The target is the quinol monooxygenase YgiN from Kineococcus, or possibly one domain of it. Its binding site combines a helical surface, carrying both charged and nonpolar side chains, with neighbouring loops.

Target sequence: MSTPTAPGGPDGTNTYVLVVVLRARPGRAGQVLTRLHELAEVSLAEPGCLQYRVHRDVDDPATFALYEEWQDEAAWQRHDTGAQVVELLEALTPDLADPIAVRRLLPS

The starting binder is a 90-residue minibinder that meets this site with two helices: MSEIEKLRAEFKKETKKVIKRILKKSFKAGKEDVSEKLKELGDDPERKREELEAFRKWGKKQIAWLRELPKEHIRRGNRLLEGLDDEEEQ

Backbone model:
């Protein structure tokens, strides 16, 4: 019958998964990384946040990726439109070399 | 105007105001960086031209991104406020 759906699941009705890529301007990687860890700590305390992890690119020390998993899209929308993300974006954007890139993911 | 409609208008206004602040802060930081870099380059007009061009390219990317960001942010906020409308109408 139905294929197994993992808890926190692979179908679009269970969790909302995304990867966010950020690239720091020269000399700004430390500030960006610090801000991202602060955001991760706050985000993990938010209702509906299942995972929020900061990764560094192995080849480019100024590039970072966030892996985010939320209970549903509404939980992520509350996070994304909340004051904490807005304040972080305001503080972080001057240190970014590129626009923030976002990829929505489905399990495969 | 209902309370939800007032909240939508306020959210849109605040979002646009925040984006304007981000743009101002970003360009101020970028201008400071390029100014310091130009001082370090001394009398090297080709390298200075390259740094100014890099700053212009960066600024264009920031403007393009920040122009679209409030549209999506406002759309998401409006979807959340639509849920409150449904509750209020009960």
């Amino acid at each position: 019958m139905s294929t197994p759906t993992a808890p926190g699941g692979p179908d679009g009705t269970n969790t909302y998964v995304l990867v966010v890529v950020l690239r720091a301007r020269p000399g700004r990687a430390g500030q960006v990384l610090t801000r991202l860890h602060e955001l991760a700590e706050v985000s993990l305390a938010e209702p509906g946040c299942l995972q929020y992890r900061v990764h560094r690119d192995v080849d480019d020390p100024a590039t970072f990726a966030l892996y985010e998993e939320w209970q549903d899209e509404a939980a992520w929308q509350r996070h994304d439109t909340g004051a904490q993300v807005v304040e972080l974006l305001e503080a972080l954007t001057p240190d970014l070399a590129d626009p923030i890139a976002v990829r929505r993911l489905l399990p495969s | 105007m209902s309370e939800i409609e007032k909240l939508r208008a306020e959210f849109k206004k605040e979002t646009k105001k925040v984006i304007k602040r981000i743009l101002k802060k970003s360009f101020k930081a970028g201008k400071e960086d390029v100014s310091e870099k130009l001082k370090e380059l001394g009398d090297d007009p080709e390298r200075k031209r390259e740094e100014l061009e890099a700053f212009r390219k960066w600024g264009k990317k920031q403007i393009a991104w920040l122009r679209e960001l409030p549209k999506e942010h406002i759309r998401r906020g409006n979807r959340l406020l639509e849920g409150l409308d449904d509750e209020e109408e009960q």

All structures and binding outcomes here are computational estimates, and none has been measured. Each variant is compared with the baseline, the best design up to that point. Substituted residues always belong to the binder, and the partners they contact belong to the target.

## Lys25, Lys61 and Arg79

Binder Lys25, Lys61 and Arg79 form salt bridges with target Glu90, Asp98 and Glu73, respectively. Is predicted binding enhanced by methionine in place of Lys25, alanine in place of Lys61 and asparagine in place of Arg79?

No, it is greatly diminished, and no reliable pose emerges. Removing positive charges that face acidic partners is a plausible cause, though their individual shares are unknown.

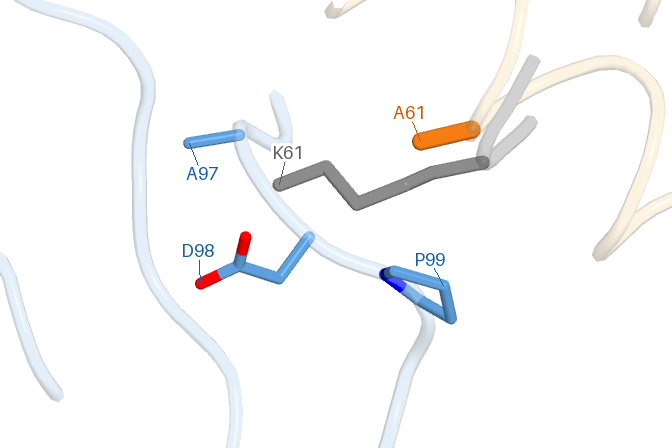
Alanine in place of Lys61 near target Ala97, Asp98 and Pro99, with the old side chain gray, the new one orange and the target's residues blue. In every panel, a dashed line is a polar contact in that particular model; the description keeps to bonds found in a majority of the models.

## Phe11, Ile22 and Arg79

On the first helix, Phe11 rests on target Thr81, and Ile22 on Leu89, Glu90 and Thr93; on the second, Arg79 pairs with Glu73. With tryptophan in place of Phe11, methionine in place of Ile22 and glutamate in place of Arg79, would predicted binding stay the same?

No, it increases, and this variant becomes the baseline. Trp11 and Met22 keep their predecessors' partners, perhaps fitting them better. Glu79 hydrogen-bonds to target Gln77 but sits near the like-charged Glu73, so the old salt bridge appears dispensable.

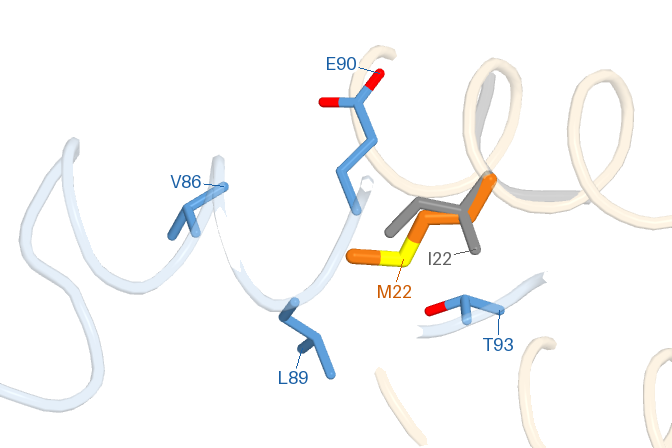
Methionine in place of Ile22, with target Val86, Leu89, Glu90 and Thr93.

## Trp11, Trp58, Lys61 and Leu69

Trp11 touches target Thr81, Lys61 pairs with Asp98, and Leu69 grazes Leu89. Trp58 lies against Arg25, Pro94 and Ala97 and hydrogen-bonds to the Leu96 backbone. Is it beneficial, detrimental or neutral to put histidine in place of Trp11, glutamine in place of Trp58, tyrosine in place of Lys61 and isoleucine in place of Leu69?

Strongly detrimental, by prediction, leaving the binder's position uncertain. Smaller polar side chains probably cannot replace the broad tryptophan rings, and tyrosine offers Asp98 no charge.

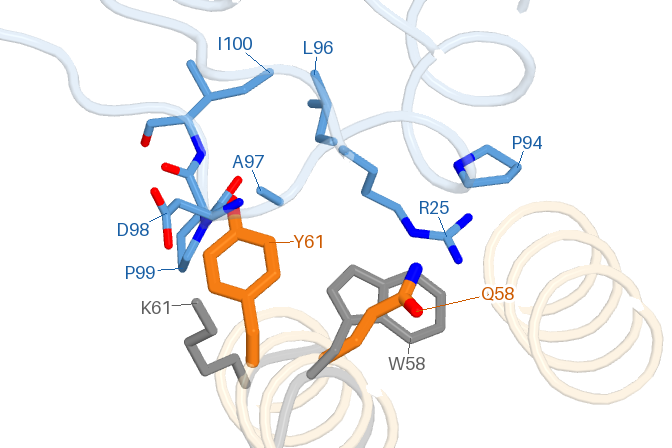
Glutamine in place of Trp58 and tyrosine in place of Lys61, overlaid on the earlier pose near target Arg25, Leu96, Ala97 and Asp98.

## Ala29, Asp33, Trp58 and Arg76

Ala29 brushes target Arg25 and Pro94 beside Trp58's loop contacts. Asp33 pairs with Arg25 and Arg28, and Arg76 with Asp80. Would the binder fare worse or better with asparagine in place of Ala29, glutamate in place of both Asp33 and Trp58, and tyrosine in place of Arg76?

Much worse, the prediction says, with no dependable complex. Losing both Trp58's ring and Arg76's charge may weaken opposite ends of the interface.

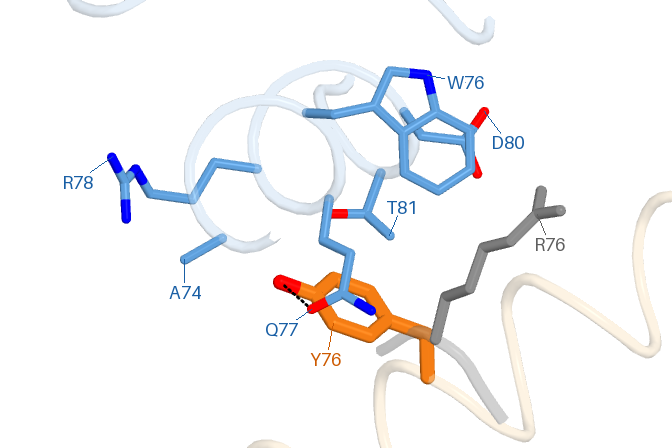
Tyrosine in place of Arg76, with target Trp76, Gln77 and Asp80.

## Arg21, Ser26, Leu69 and Leu80

Arg21 pairs with target Glu90, and Leu80 nestles against Ala74, Gln77 and Arg78. Ser26 skims Thr93 and Pro94, and Leu69 skims Leu89. Is affinity intact with lysine in place of Arg21, tyrosine in place of Ser26, alanine in place of Leu69 and phenylalanine in place of Leu80?

No, predicted affinity drops sharply, and the pose is unresolved. Lysine preserves the charge, so shape may be the issue: the new rings could crowd the interface.

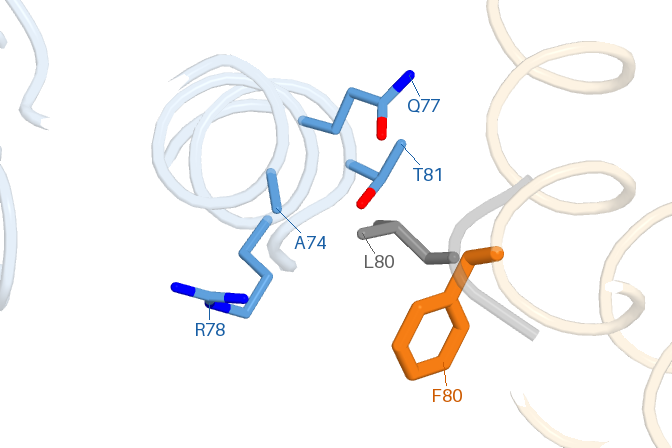
Phenylalanine in place of Leu80, overlaid on the earlier pose beside target Ala74, Gln77 and Arg78.

## Ala29 and Asp33

Ala29 lightly touches the target's loops, where Asp33 pairs with Arg25 and Arg28. How do leucine in place of Ala29 and lysine in place of Asp33 change engagement?

Modelled engagement weakens greatly, with no convincing placement. Lysine would bring positive charge toward those arginines, likely turning attraction into repulsion, although leucine's bulk may also contribute.

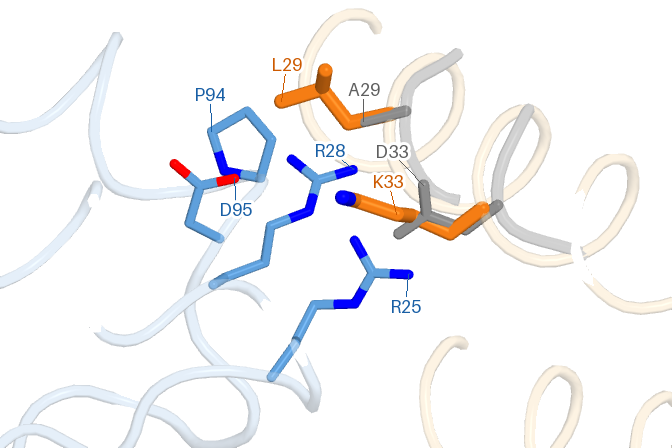
Lysine in place of Asp33 and leucine in place of Ala29, overlaid on the earlier pose near target Arg25, Arg28 and Pro94.

## Arg21, Lys61, Arg76 and Gly77

Arg21, Lys61 and Arg76 pair with target Glu90, Asp98 and Asp80, while Gly77 grazes Thr81. Is binding enhanced by methionine in place of Arg21, tyrosine in place of Lys61, isoleucine in place of Arg76 and alanine in place of Gly77?

No, predicted binding falls steeply, and no trustworthy pose remains. Uncharged side chains cannot form salt bridges, which probably matters on so acidic a surface.

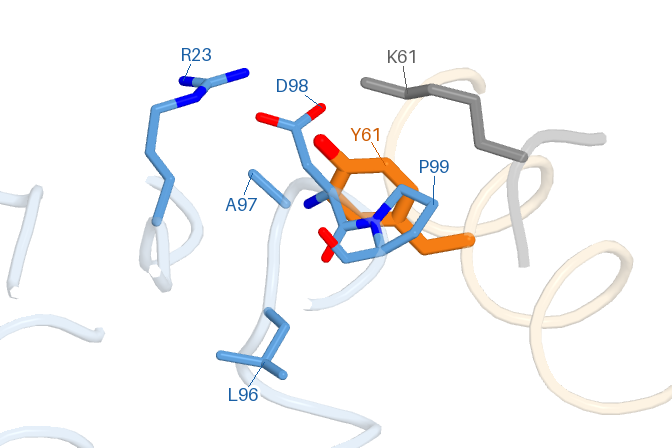
Tyrosine in place of Lys61, overlaid on the earlier pose near target Arg23, Ala97 and Asp98.

## Asp33, Gly77 and Glu79

Asp33 pairs with target Arg25 and Arg28, Gly77 brushes Thr81, and Glu79 hydrogen-bonds to Gln77. Would binding hold steady with glutamate in place of Asp33, alanine in place of Gly77 and phenylalanine in place of Glu79?

No, it is predicted to decrease greatly. Glu33 keeps Arg25 but loses Arg28, and neither Ala77 nor Phe79 makes lasting contact. Side-chain length may matter at position 33, as well as charge.

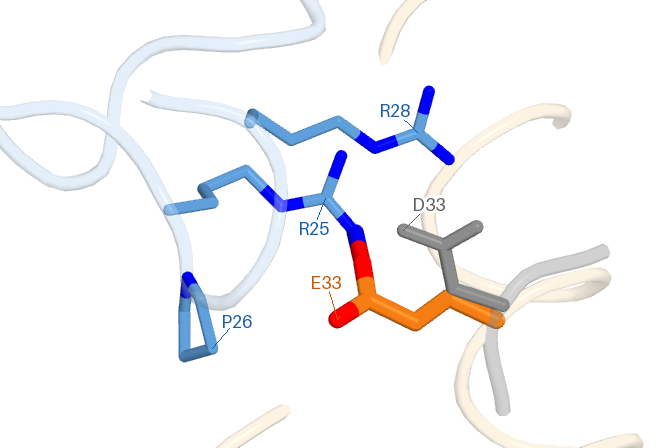
Glutamate in place of Asp33, with target Arg25, Pro26 and Arg28.

## Trp65 and Glu79

Trp65 covers target Thr93, Leu96, Pro99 and Ile100, and Glu79 bonds to Gln77. Is leucine in place of both Trp65 and Glu79 beneficial, detrimental or neutral?

Severely detrimental in the prediction, which finds no secure arrangement. Leucine is probably too small to span Trp65's largely nonpolar patch, and it cannot supply Glu79's hydrogen bond.

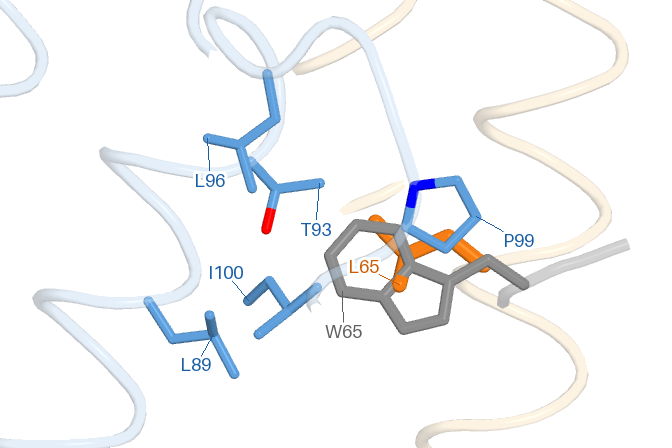
Leucine in place of Trp65, with target Thr93, Leu96, Pro99 and Ile100.

## Met22, Ser26, Arg76 and Leu80

Met22 lies on target Leu89, Glu90 and Thr93, and Ser26 skims Thr93 and Pro94. Arg76 pairs with Asp80, and Leu80 meets Ala74, Gln77 and Arg78. Is the binder better or worse with phenylalanine in place of Met22, isoleucine in place of both Ser26 and Leu80, and lysine in place of Arg76?

Far worse, as computed, with its placement in doubt. Charges are unchanged, suggesting that added bulk or altered branching spoils the fit.

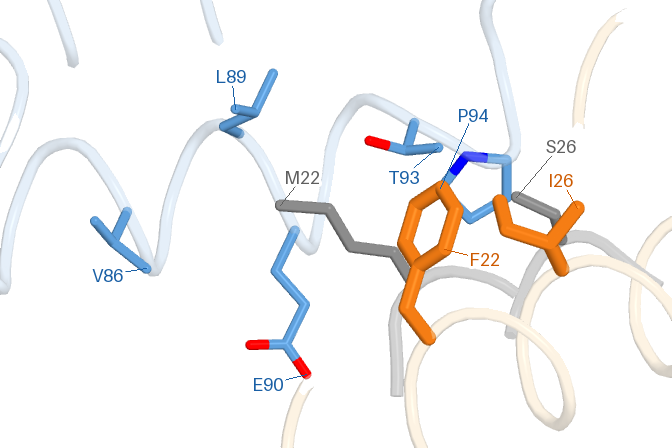
Phenylalanine in place of Met22 and isoleucine in place of Ser26, overlaid on the earlier pose near target Leu89, Glu90, Thr93 and Pro94.

## Arg21, Lys61, Leu66 and Gly77

Arg21 and Lys61 pair with target Glu90 and Asp98; Leu66 and Gly77 just reach Thr93 and Thr81. Does affinity survive glutamine in place of Arg21, arginine in place of both Lys61 and Gly77, and methionine in place of Leu66?

No, expected affinity plunges, and no pose is well supported. Glutamine gives up a salt bridge, and arginine may not fit where glycine sat.

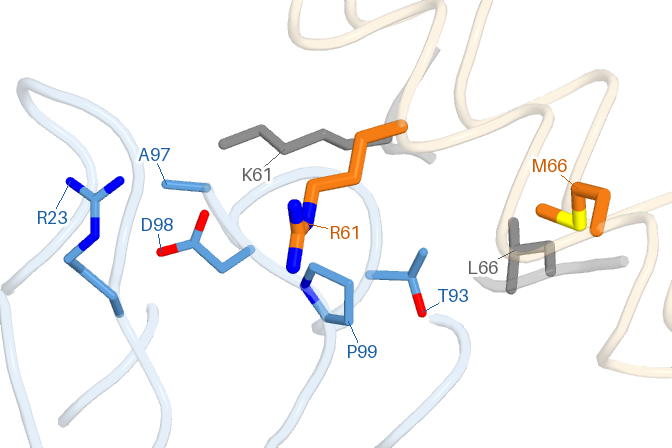
Arginine in place of Lys61 and methionine in place of Leu66, overlaid on the earlier pose near target Arg23, Thr93 and Asp98.

## Met22 and Lys25

Met22 rests on target Leu89, Glu90 and Thr93, and Lys25, a helical turn away, pairs with Glu90. What happens to engagement with asparagine in place of Met22 and tyrosine in place of Lys25?

It weakens greatly in the model, which cannot place the binder reliably. This stretch of target helix likely loses both nonpolar cover and a charge partner.

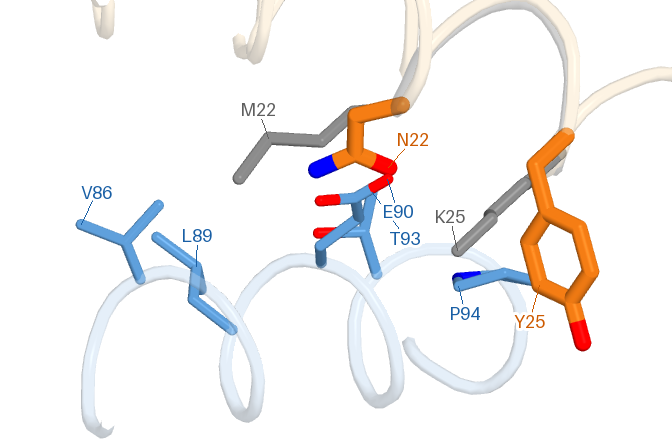
Asparagine in place of Met22 and tyrosine in place of Lys25, overlaid on the earlier pose near target Leu89, Glu90 and Thr93.

## Asp33, Trp65, Leu66 and Leu80

Asp33 pairs with target Arg25 and Arg28, Trp65 covers the patch around Pro99, Leu66 grazes Thr93, and Leu80 leans on Arg78 and its neighbours. Is binding enhanced by tyrosine in place of Asp33, proline in place of Trp65, serine in place of Leu66 and arginine in place of Leu80?

No, predicted binding is much diminished, without a credible pose. Proline may disrupt the second helix, and the new arginine could repel target Arg78.

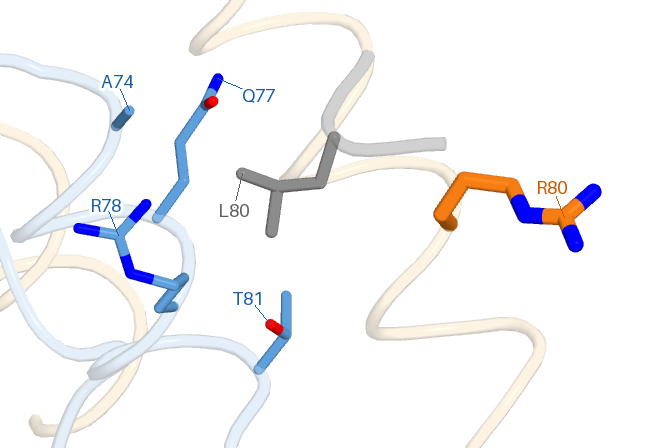
Arginine in place of Leu80, overlaid on the earlier pose beside target Ala74, Gln77 and Arg78.

## Lys16 and Arg56

Neither Lys16, on the first helix, nor Arg56, on the second, consistently touches the target. With leucine in place of Lys16 and isoleucine in place of Arg56, would binding remain the same?

No, it is predicted to increase, and both substitutions enter the baseline. Neither new residue holds the target, so contacts do not explain the gain; an effect on the binder's own fold is possible.

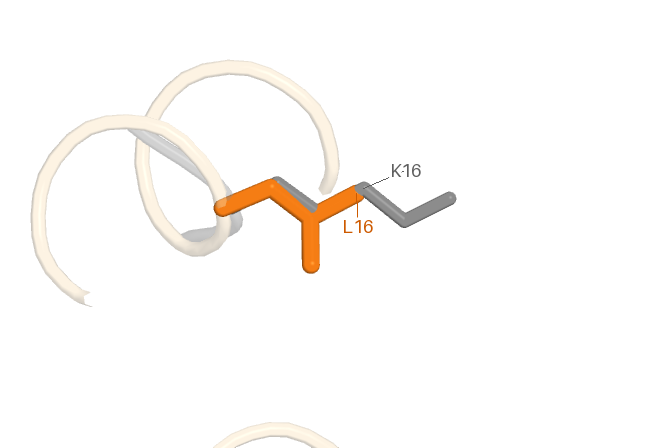
Leucine in place of Lys16, with no target residue near enough to draw.

## Leu23, Lys31, Pro70 and Asp85

These binder residues also lack persistent target contacts. Is it beneficial, detrimental or neutral to put glutamine in place of Leu23, arginine in place of Lys31, glycine in place of Pro70 and glutamate in place of Asp85?

Beneficial, by prediction, and this variant becomes the baseline. The new residues make no lasting contacts either. However, binder Lys61 now rests on target Pro99 and is clear of the like-charged Arg23, while Trp65 loses some packing against Leu89. A small shift in the helices may be responsible.

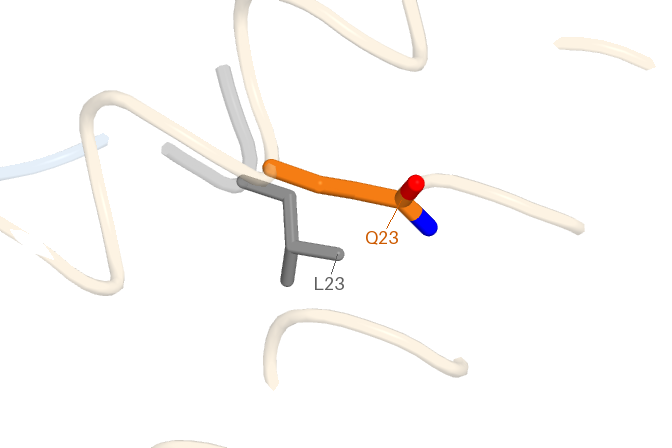
Glutamine in place of Leu23, with no target residue near enough to draw.

## Lys25 and Leu80

Lys25 pairs with target Glu90, and Leu80 fits against Ala74, Gln77 and Arg78. Given tyrosine in place of Lys25 and glutamate in place of Leu80, would the binder be worse at holding its target, or better?

Much worse, as modelled. Tyr25 only skims Glu90 and Pro94. Glu80 touches Gln77 and hydrogen-bonds to Thr81 and the Arg78 backbone, but binder Glu79 loses its bond to Gln77, and Lys61 leaves Pro99. The new bonds apparently cannot repay the lost salt bridge and packing.

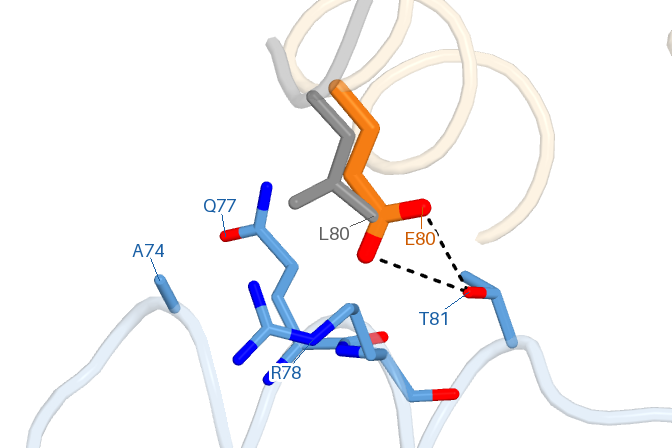
Glutamate in place of Leu80, with target Ala74, Gln77, Arg78 and Thr81.

## Met22, Leu69 and Leu80

Met22 meets target Leu89, Glu90 and Thr93, Leu69 grazes Leu89, and Leu80 meets Ala74, Gln77 and Arg78. Is affinity intact with isoleucine in place of Met22, Leu69 and Leu80?

No, computed affinity drops steeply. Ile22 keeps the same partners, but Ile69 loses contact and Ile80 retains only Arg78. Elsewhere, binder Asp33 loses Arg28 and Trp58 loses its backbone hydrogen bond. Isoleucine branches nearer the backbone, which may shift the whole fit.

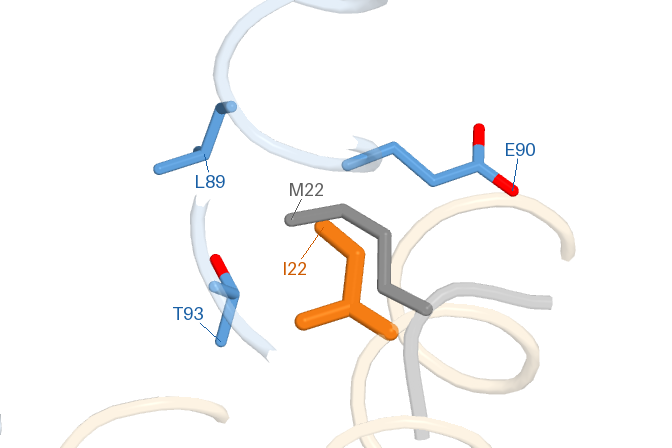
Isoleucine in place of Met22, with target Leu89, Glu90 and Thr93.

## Gly30, Gln62, Gly77 and Glu79

Gly30 and Gly77 brush target Arg25 and Thr81. Gln62 hydrogen-bonds to the Thr93 backbone, and Glu79 to Gln77. How does engagement change with tyrosine in place of Gly30, methionine in place of Gln62, serine in place of Gly77 and isoleucine in place of Glu79?

Predicted engagement weakens greatly. Tyr30 and Ser77 remain marginal, Met62 settles on Asp98 and Pro99, and Ile79 has no stable partner. Binder Trp11 also loses Thr81, and Asp33 loses Arg28. The added packing seems a poor trade for the lost hydrogen bonds.

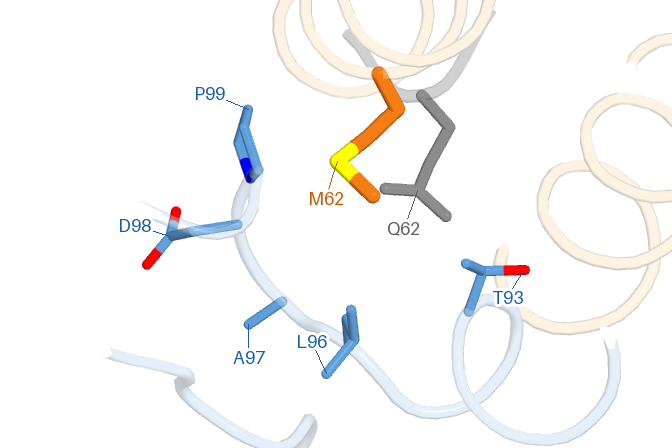
Methionine in place of Gln62, with target Thr93, Asp98 and Pro99.

## What the target wants

The best design carries Trp11, Met22 and Glu79, together with the noncontacting Leu16, Gln23, Arg31, Ile56, Gly70 and Glu85. It is predicted to bind far better than the start, and its modelled interface is well defined.

Final sequence: MSEIEKLRAEWKKETLKVIKRMQKKSFKAGREDVSEKLKELGDDPERKREELEAFIKWGKKQIAWLRELGKEHIRRGNELLEGLEDEEEQ

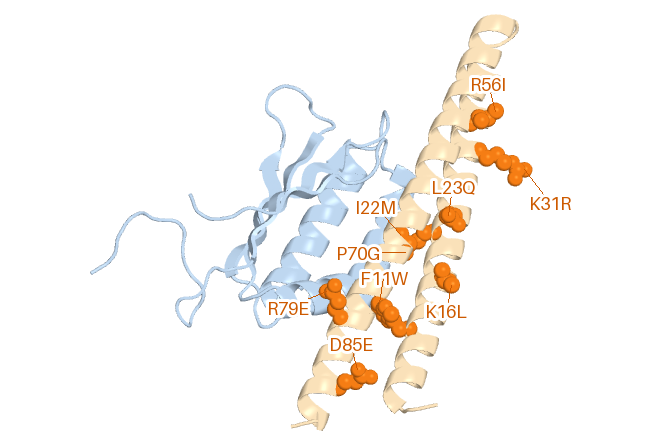
The final complex, with the target pale blue, the binder pale orange and side chains that differ from the start as orange spheres.

Because substitutions always came in groups, preferences at single positions are inferences. The predictions favor matched charges: binder Arg21 and Lys25 for target Glu90, Lys61 for Asp98, Arg76 for Asp80, and a short acidic Asp33 for Arg25 and Arg28.

They also favor broad rings at binder Trp58 and Trp65 against the target's loops. Along the target's helical surface, the retained packing comes from Trp11 on Thr81, Val18 on Val86, flexible Met22 on Leu89 and Thr93, and Leu80 beside Gln77 and Arg78. Binder Gln62, His73 and Glu79 add hydrogen bonds.

The predictions argue against removing or reversing those matched charges, shrinking the tryptophans, reshaping Leu80, or enlarging small residues at the interface's edge, such as binder Ser26, Ala29 and Gly77.